The target was Immunity protein 8 of a polymorphic toxin system from Capnocytophaga, possibly just one domain of it: MKELLFEEDKEYVAIVEASKCRTYIGFIEALNEAFFIHTGQEPHINDTMWYIFSSDVGHRKIKMLFMRSGALKKLPIYDEIIADLIQWKRYWESENAKNQLEWEFC

The starting binder was a nanobody of 113 residues: QVQLQESGGGLVQPGGSLRLSCAASGTLVDNTVMGWYRQAPGKERELVASIYPTGNTYYAESVEGRFTISRDNVKNTLYLQMNSLKPEDTAMYYCRDRYRDSWGQGTQVTVSS

Modelled complex:
Amino acid sequence: MKELLFEEDKEYVAIVEASKCRTYIGFIEALNEAFFIHTGQEPHINDTMWYIFSSDVGHRKIKMLFMRSGALKKLPIYDEIIADLIQWKRYWESENAKNQLEWEFC
Amino acid sequence: QVQLQESGGGLVQPGGSLRLSCAASGTLVDNTVMGWYRQAPGKERELVASIYPTGNTYYAESVEGRFTISRDNVKNTLYLQMNSLKPEDTAMYYCRDRYRDSWGQGTQVTVSS
């Protein structure tokens, strides 16, 4: 039986459309689009996290680029997104020493 | 349609404790991301703590180790246990359902000697 091998040093870059992050559901939808997640169901953060961090995608190093994010930093949702990213980084990096989650607002 | 009612605020001395409650209807506290926020006079509203459907939690650095968010899924109620209270914790505290973009009316916490 042939085992799948990860490209452990290869970073997956997800392009997240920040203009869609005006509501929390919009944020979840923007993540689903950035990671090509198509569940056929209403967006839910637990499903999105499962696909990103425990799916068949196989990416250990993940970078999220929030494009067109200038207005986002002024919205109340911004603190919620940062809280989620921090919590997700703690989770992901605790699961394997090679796991990495980073983000940048552009 | 979503209704969130906070209670449990009050006046307390530095080092004291309070437990805030948020009774919810029109939403399930374990099927959304629930949070506590606070707003001090003259300041922006800030996120204090969140609890996710899975039970995972987030805390702002200023309260980590002192505050505990929890929920009772049978009573459909969110809690914030606040220990080792400081004058800078003085604020109006709000409950929030992120999915429904809903806020409670707030409960005042005042920490003063």

Residues are numbered sequentially along each chain, not by an antibody scheme. Every structure and outcome here is a computed prediction, plausible but never checked by experiment.

The site was mostly helical. Its acidic side, target Glu80 and Asp84, met the binder's Tyr37, Tyr52, Arg96 and Arg98. Target Tyr24, Ile28 and Ile45 offered a more hydrophobic surface beside the loop residue His44. The starting nanobody served as the current lead, the design against which each new one was compared.

The first design carried p.Tyr99Phe in CDR3, and predicted binding was greatly reduced. The tyrosine had rested against target Tyr24, Ile28 and His44 and hydrogen-bonded to the Ile45 backbone. Phenylalanine keeps the ring without the hydroxyl, but the variant could not be placed reliably, so the cause remained uncertain.

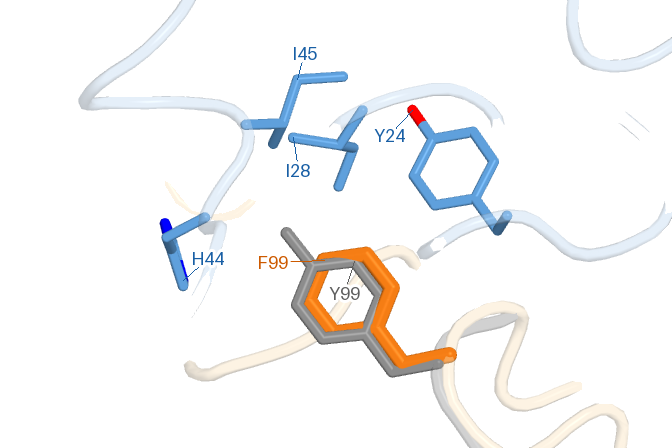
The p.Tyr99Phe variant overlaid on the lead's pose, with the old side chain gray, the new one orange, and target Tyr24, Ile28, His44 and Ile45 blue. In every panel, a dashed line is a polar contact in that particular model; a bond that most other predictions lack is treated as absent in the text.

In CDR1, p.Leu28Ile with p.Asn31Ile was computed to be strongly unfavorable. Binder Leu28 had no lasting contact, whereas Asn31 had hydrogen-bonded to target His44. Losing that polar side chain may have mattered, though neither mutation was tested alone and no clear binding mode emerged.

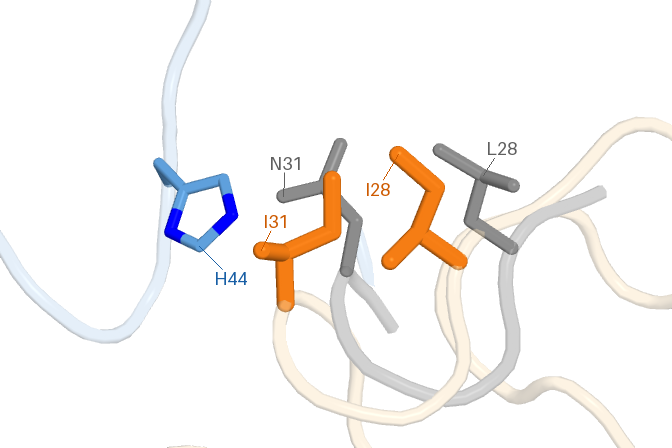
Mutations p.Leu28Ile and p.Asn31Ile, with target His44.

With p.Arg98Lys, predicted affinity decreased sharply. The arginine had formed salt bridges to target Glu80 and Asp84 and a hydrogen bond to Tyr24. Lysine kept the charge but gave no dependable pose, suggesting that arginine's broad guanidinium group was needed to reach several partners.

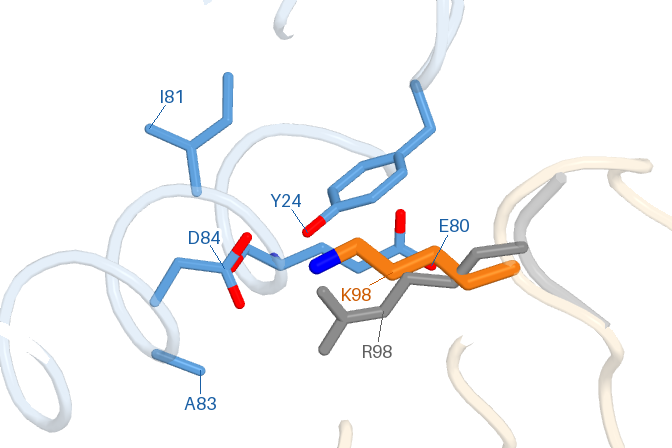
An overlay of p.Arg98Lys, with target Tyr24, Glu80, Ile81, Ala83 and Asp84.

The CDR2 mutation p.Tyr58Asn was predicted to destabilize the complex. The ring had lain against target Ala83 and Ile86, a nonpolar patch that a small amide would probably cover poorly. The new contacts could not be established.

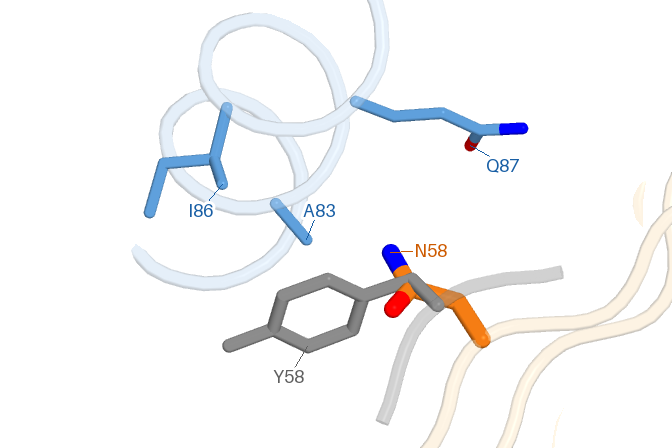
Mutation p.Tyr58Asn beside target Ala83, Ile86 and Gln87.

Combining p.Val33Ile and p.Arg98Pro was predicted to be severely damaging. Both original residues had touched target Tyr24, and proline cannot replace arginine's salt bridges. It may also have distorted CDR3, but the pose was uncertain and either mutation could have contributed.

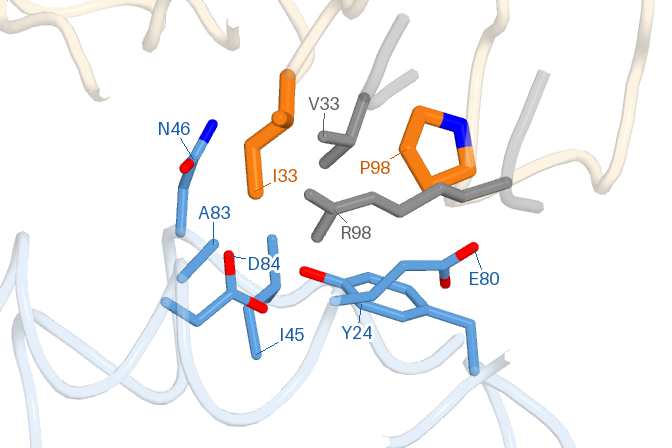
Mutations p.Val33Ile and p.Arg98Pro, with target Tyr24, Ile45, Glu80 and Asp84.

A design pairing p.Tyr58Ser with p.Tyr99Phe greatly reduced predicted binding. It removed the ring facing target Ala83 and Ile86 and had no convincing placement. The phenylalanine alone had already caused a large predicted loss, so serine's share was unclear.

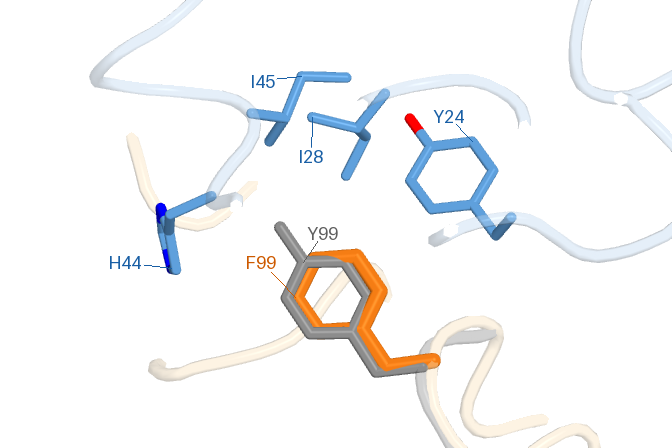
An overlay of p.Tyr99Phe, with target Tyr24, Ile28, His44 and Ile45.

For p.Asn31Leu plus p.Tyr99Met, the computed effect was strongly unfavorable. Two residues that had hydrogen-bonded to target His44 and Ile45 became nonpolar at once. The binder's position was unresolved, and the two effects could not be separated.

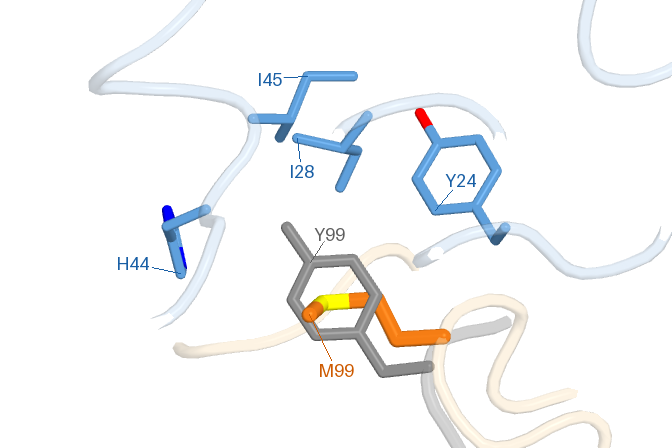
An overlay of p.Tyr99Met, with target Tyr24, Ile28, His44 and Ile45.

Mutations p.Tyr52Gly and p.Tyr99Asn together decreased predicted affinity steeply. Binder Tyr52 had hydrogen-bonded to target Asp84, while binder Tyr99 had covered the hydrophobic patch. Removing both rings plausibly weakened both sides of the site, and no reliable pose remained.

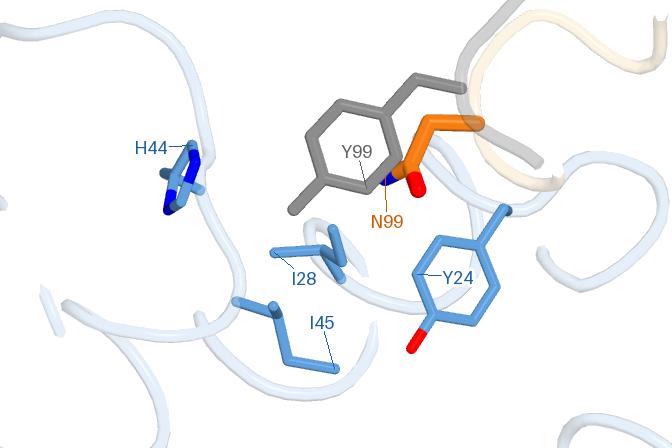
An overlay of p.Tyr99Asn, with target Tyr24, Ile28, His44 and Ile45.

On its own, p.Val33Ile was predicted to destabilize the complex severely. Valine had sat against target Tyr24, and there may have been no room for an extra carbon, although the variant's structure was too uncertain to show a clash.

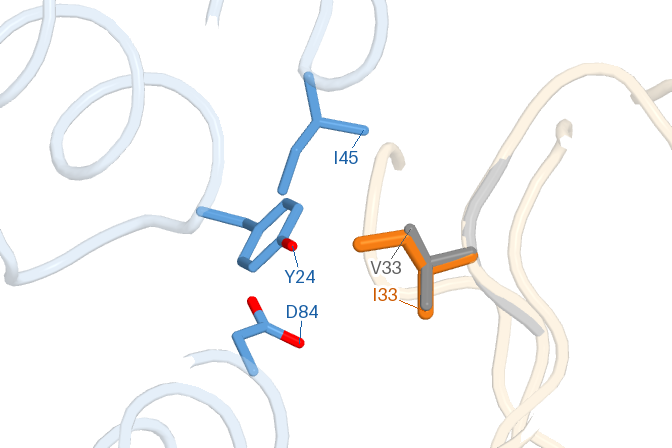
An overlay of p.Val33Ile, with target Tyr24, Ile45 and Asp84.

With p.Thr54Tyr and p.Thr57Gln in CDR2, predicted binding was improved. Both threonines had only grazed the target. Now Tyr54 lay against target Asn46 and Met49, and Gln57 hydrogen-bonded through its backbone to target Gln87. Binder Tyr99 also traded contact with target His44 for Ile25. The larger ring probably covered surface that threonine could not reach, but the credit belonged to the pair, and both entered the current lead.

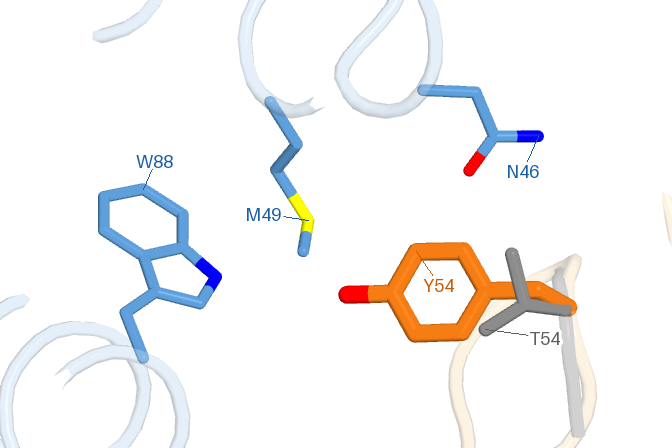
Mutation p.Thr54Tyr beside target Asn46, Met49 and Trp88.

Adding p.Asn56Gly and p.Tyr99Met increased predicted affinity. Position 56 only brushed target Gln87, before and after. Met99 gave up the hydrogen bond to target Ile45 and settled against Tyr24, Ile25 and His44. Elsewhere, binder Val33 and Tyr52 reached target Ile45, and binder Asn31 gained a backbone hydrogen bond to target His44. Binder Leu47 and Tyr54 lost contact with target Asp79 and Asn46, respectively.

Flexible methionine may have let its neighbors fit better. It had fared poorly alongside p.Asn31Leu in the starting nanobody, so the accompanying residues evidently mattered. Both mutations were carried forward.

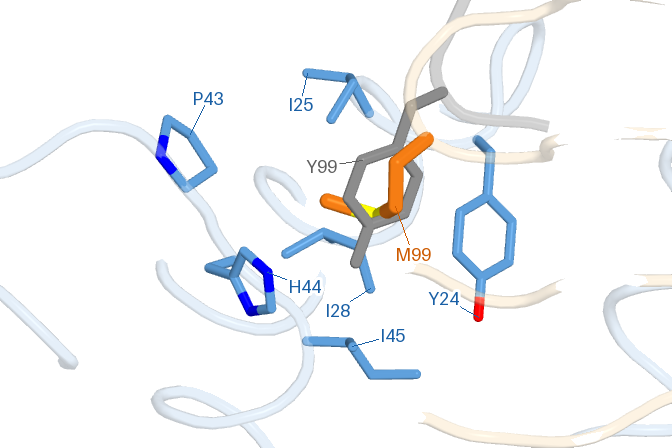
Mutation p.Tyr99Met among target Tyr24, Ile25, Ile28, His44 and Ile45.

Next came p.Tyr52Trp with p.Arg98Gly, computed to be highly unfavorable. Tyr52 had fitted against target Ile45, Asp84 and Gln87, and Arg98 had paired with both acids. Tryptophan may have been too bulky, while glycine removed the charge, but there was no trustworthy pose to distinguish these explanations.

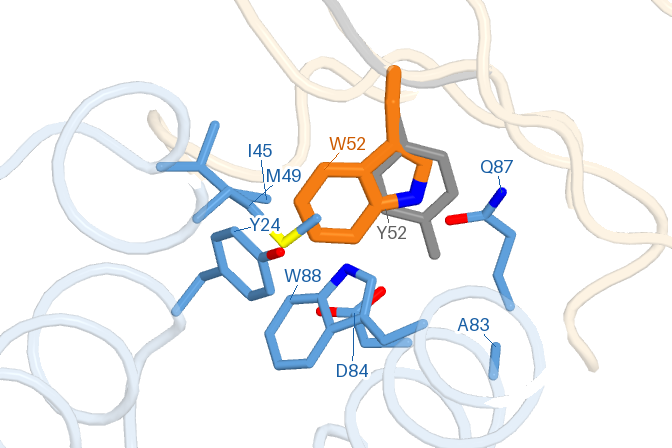
An overlay of p.Tyr52Trp, with target residues including Ile45, Asp84 and Gln87.

After p.Tyr52Met and p.Tyr58Ile, predicted binding was greatly reduced. The contacts could not be modelled with confidence. Methionine lacks a hydroxyl to offer target Asp84, and isoleucine lacks a flat face for target Ala83 and Ile86, so hydrophobicity alone seemed insufficient for this pair.

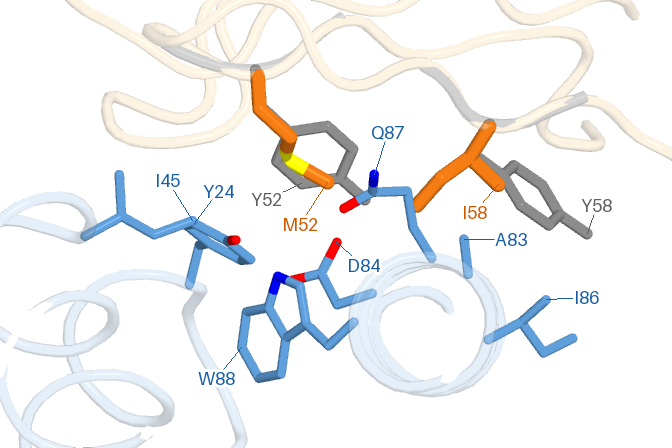
An overlay of p.Tyr52Met and p.Tyr58Ile, with target Ile45, Ala83, Asp84, Ile86 and Gln87.

The single mutation p.Pro53Glu was predicted to stabilize the complex. Proline had touched target Ile45 and Asn46; glutamate kept the Asn46 contact and hydrogen-bonded to target Trp50, whose indole NH can donate to a carboxylate. Binder Tyr52 gained hydrogen bonds to the target backbone at Ala83 and Asp84, and binder Asn31 exchanged one to target His44 for one to Asn46. These gains apparently outweighed binder Val33's lost packing against target Tyr24 and Ile45. This design became the current lead.

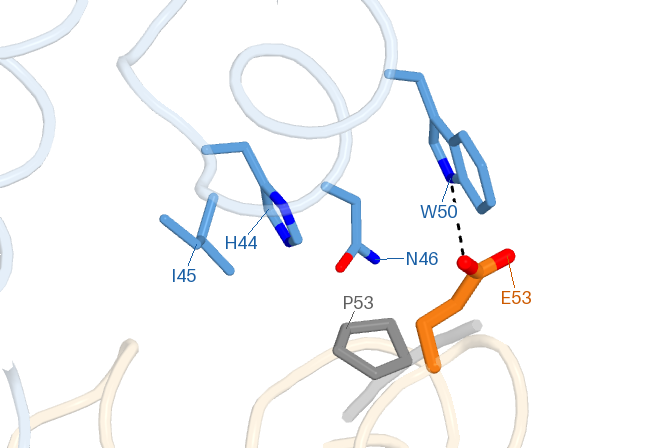
Mutation p.Pro53Glu beside target His44, Ile45, Asn46 and Trp50.

Introducing p.Val33Ser decreased predicted affinity sharply. Valine by now only skimmed target Tyr24, Ile45 and Asp84, and serine made no persistent contact. Target Trp50 lost its contacts with binder Glu53 and Tyr54, while target Asn46 switched its hydrogen bond from binder Asn31 to Glu53. A regained salt bridge from binder Arg98 to target Glu80 did not compensate. Since isoleucine had also fared badly, valine's particular size may have helped position the surrounding loops.

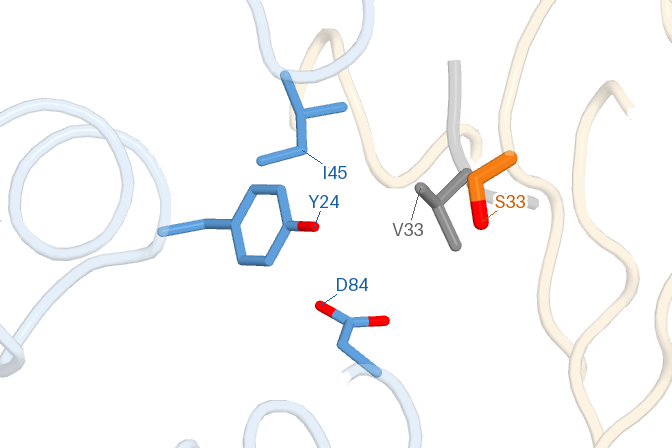
Mutation p.Val33Ser, with target Tyr24, Ile45 and Asp84.

Together, p.Thr32Ile and p.Tyr58Ala were predicted to be very damaging. Thr32 had hardly reached target Asn46, whereas Tyr58 had covered target Ala83 and Ile86. Loss of the ring would fit the earlier results, though it was not isolated here and the docking was uncertain.

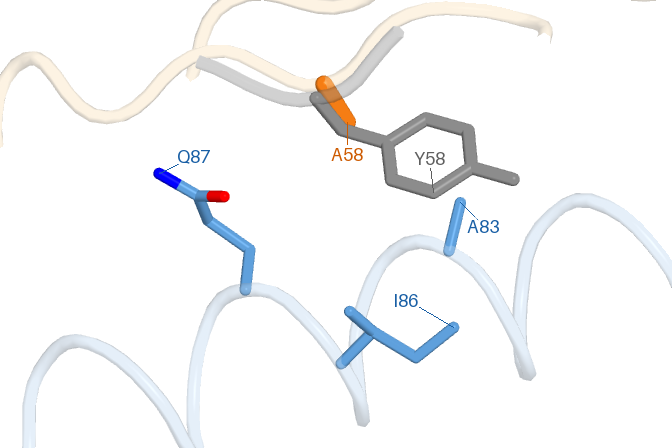
Mutation p.Tyr58Ala beside target Ala83, Ile86 and Gln87.

The pair p.Glu53Tyr and p.Arg96Tyr was computed to be unfavorable. Tyr53 lay against target Asn46 and Met49 but lacked the hydrogen bond to Trp50, and Tyr96 replaced a salt bridge to target Glu80 with a glancing contact. Binder Tyr54 also lost its packing against target Trp50 and its hydrogen bond to Gln87. The added rings apparently could not repay those losses.

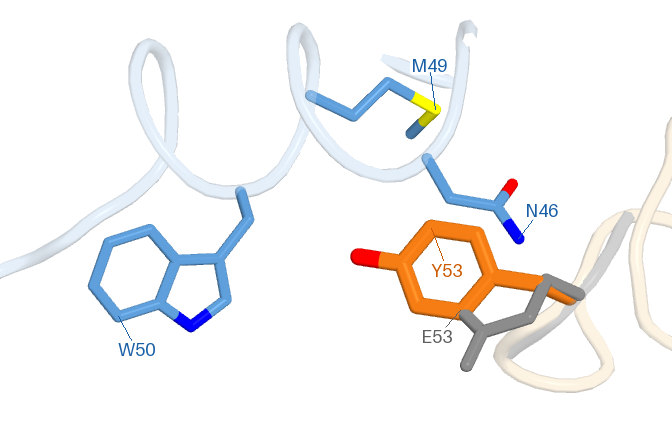
Mutation p.Glu53Tyr beside target Asn46, Met49 and Trp50.

The best design overall carried p.Pro53Glu, p.Thr54Tyr, p.Asn56Gly, p.Thr57Gln and p.Tyr99Met. Its predicted binding was greatly improved over the start, and its interface was modelled with confidence.

Its sequence was: QVQLQESGGGLVQPGGSLRLSCAASGTLVDNTVMGWYRQAPGKERELVASIYEYGGQYYAESVEGRFTISRDNVKNTLYLQMNSLKPEDTAMYYCRDRMRDSWGQGTQVTVSS

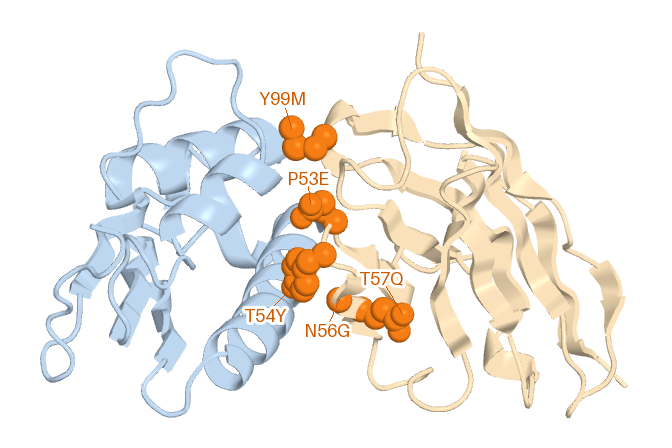
The final complex, with the target pale blue, the binder pale orange and the changed side chains as orange spheres.

For this target, the predictions favored arginines at binder positions 96 and 98 and tyrosines at 37 and 52, all facing target Glu80 and Asp84. Of these, only Arg98 was tested alone, and Tyr37 was never varied. They also favored a broad CDR2 surface: a hydrogen-bond acceptor at 53 for target Trp50, tyrosine at 54 against target Met49, Trp50, Gln87 and Tyr91, and tyrosine at 58 over target Ala83 and Ile86. Methionine at 99 suited the hydrophobic patch, with binder Asn31 hydrogen-bonding to target His44 and Asn46. Binder Tyr54 was supported only together with Gln57, and Met99 only with Gly56.

The predictions argued against removing the arginines, replacing the rings at 52 and 58, or changing the small hydrophobic Val33. Even conservative swaps, such as lysine at 98, phenylalanine at 99 and isoleucine at 33, carried large predicted costs.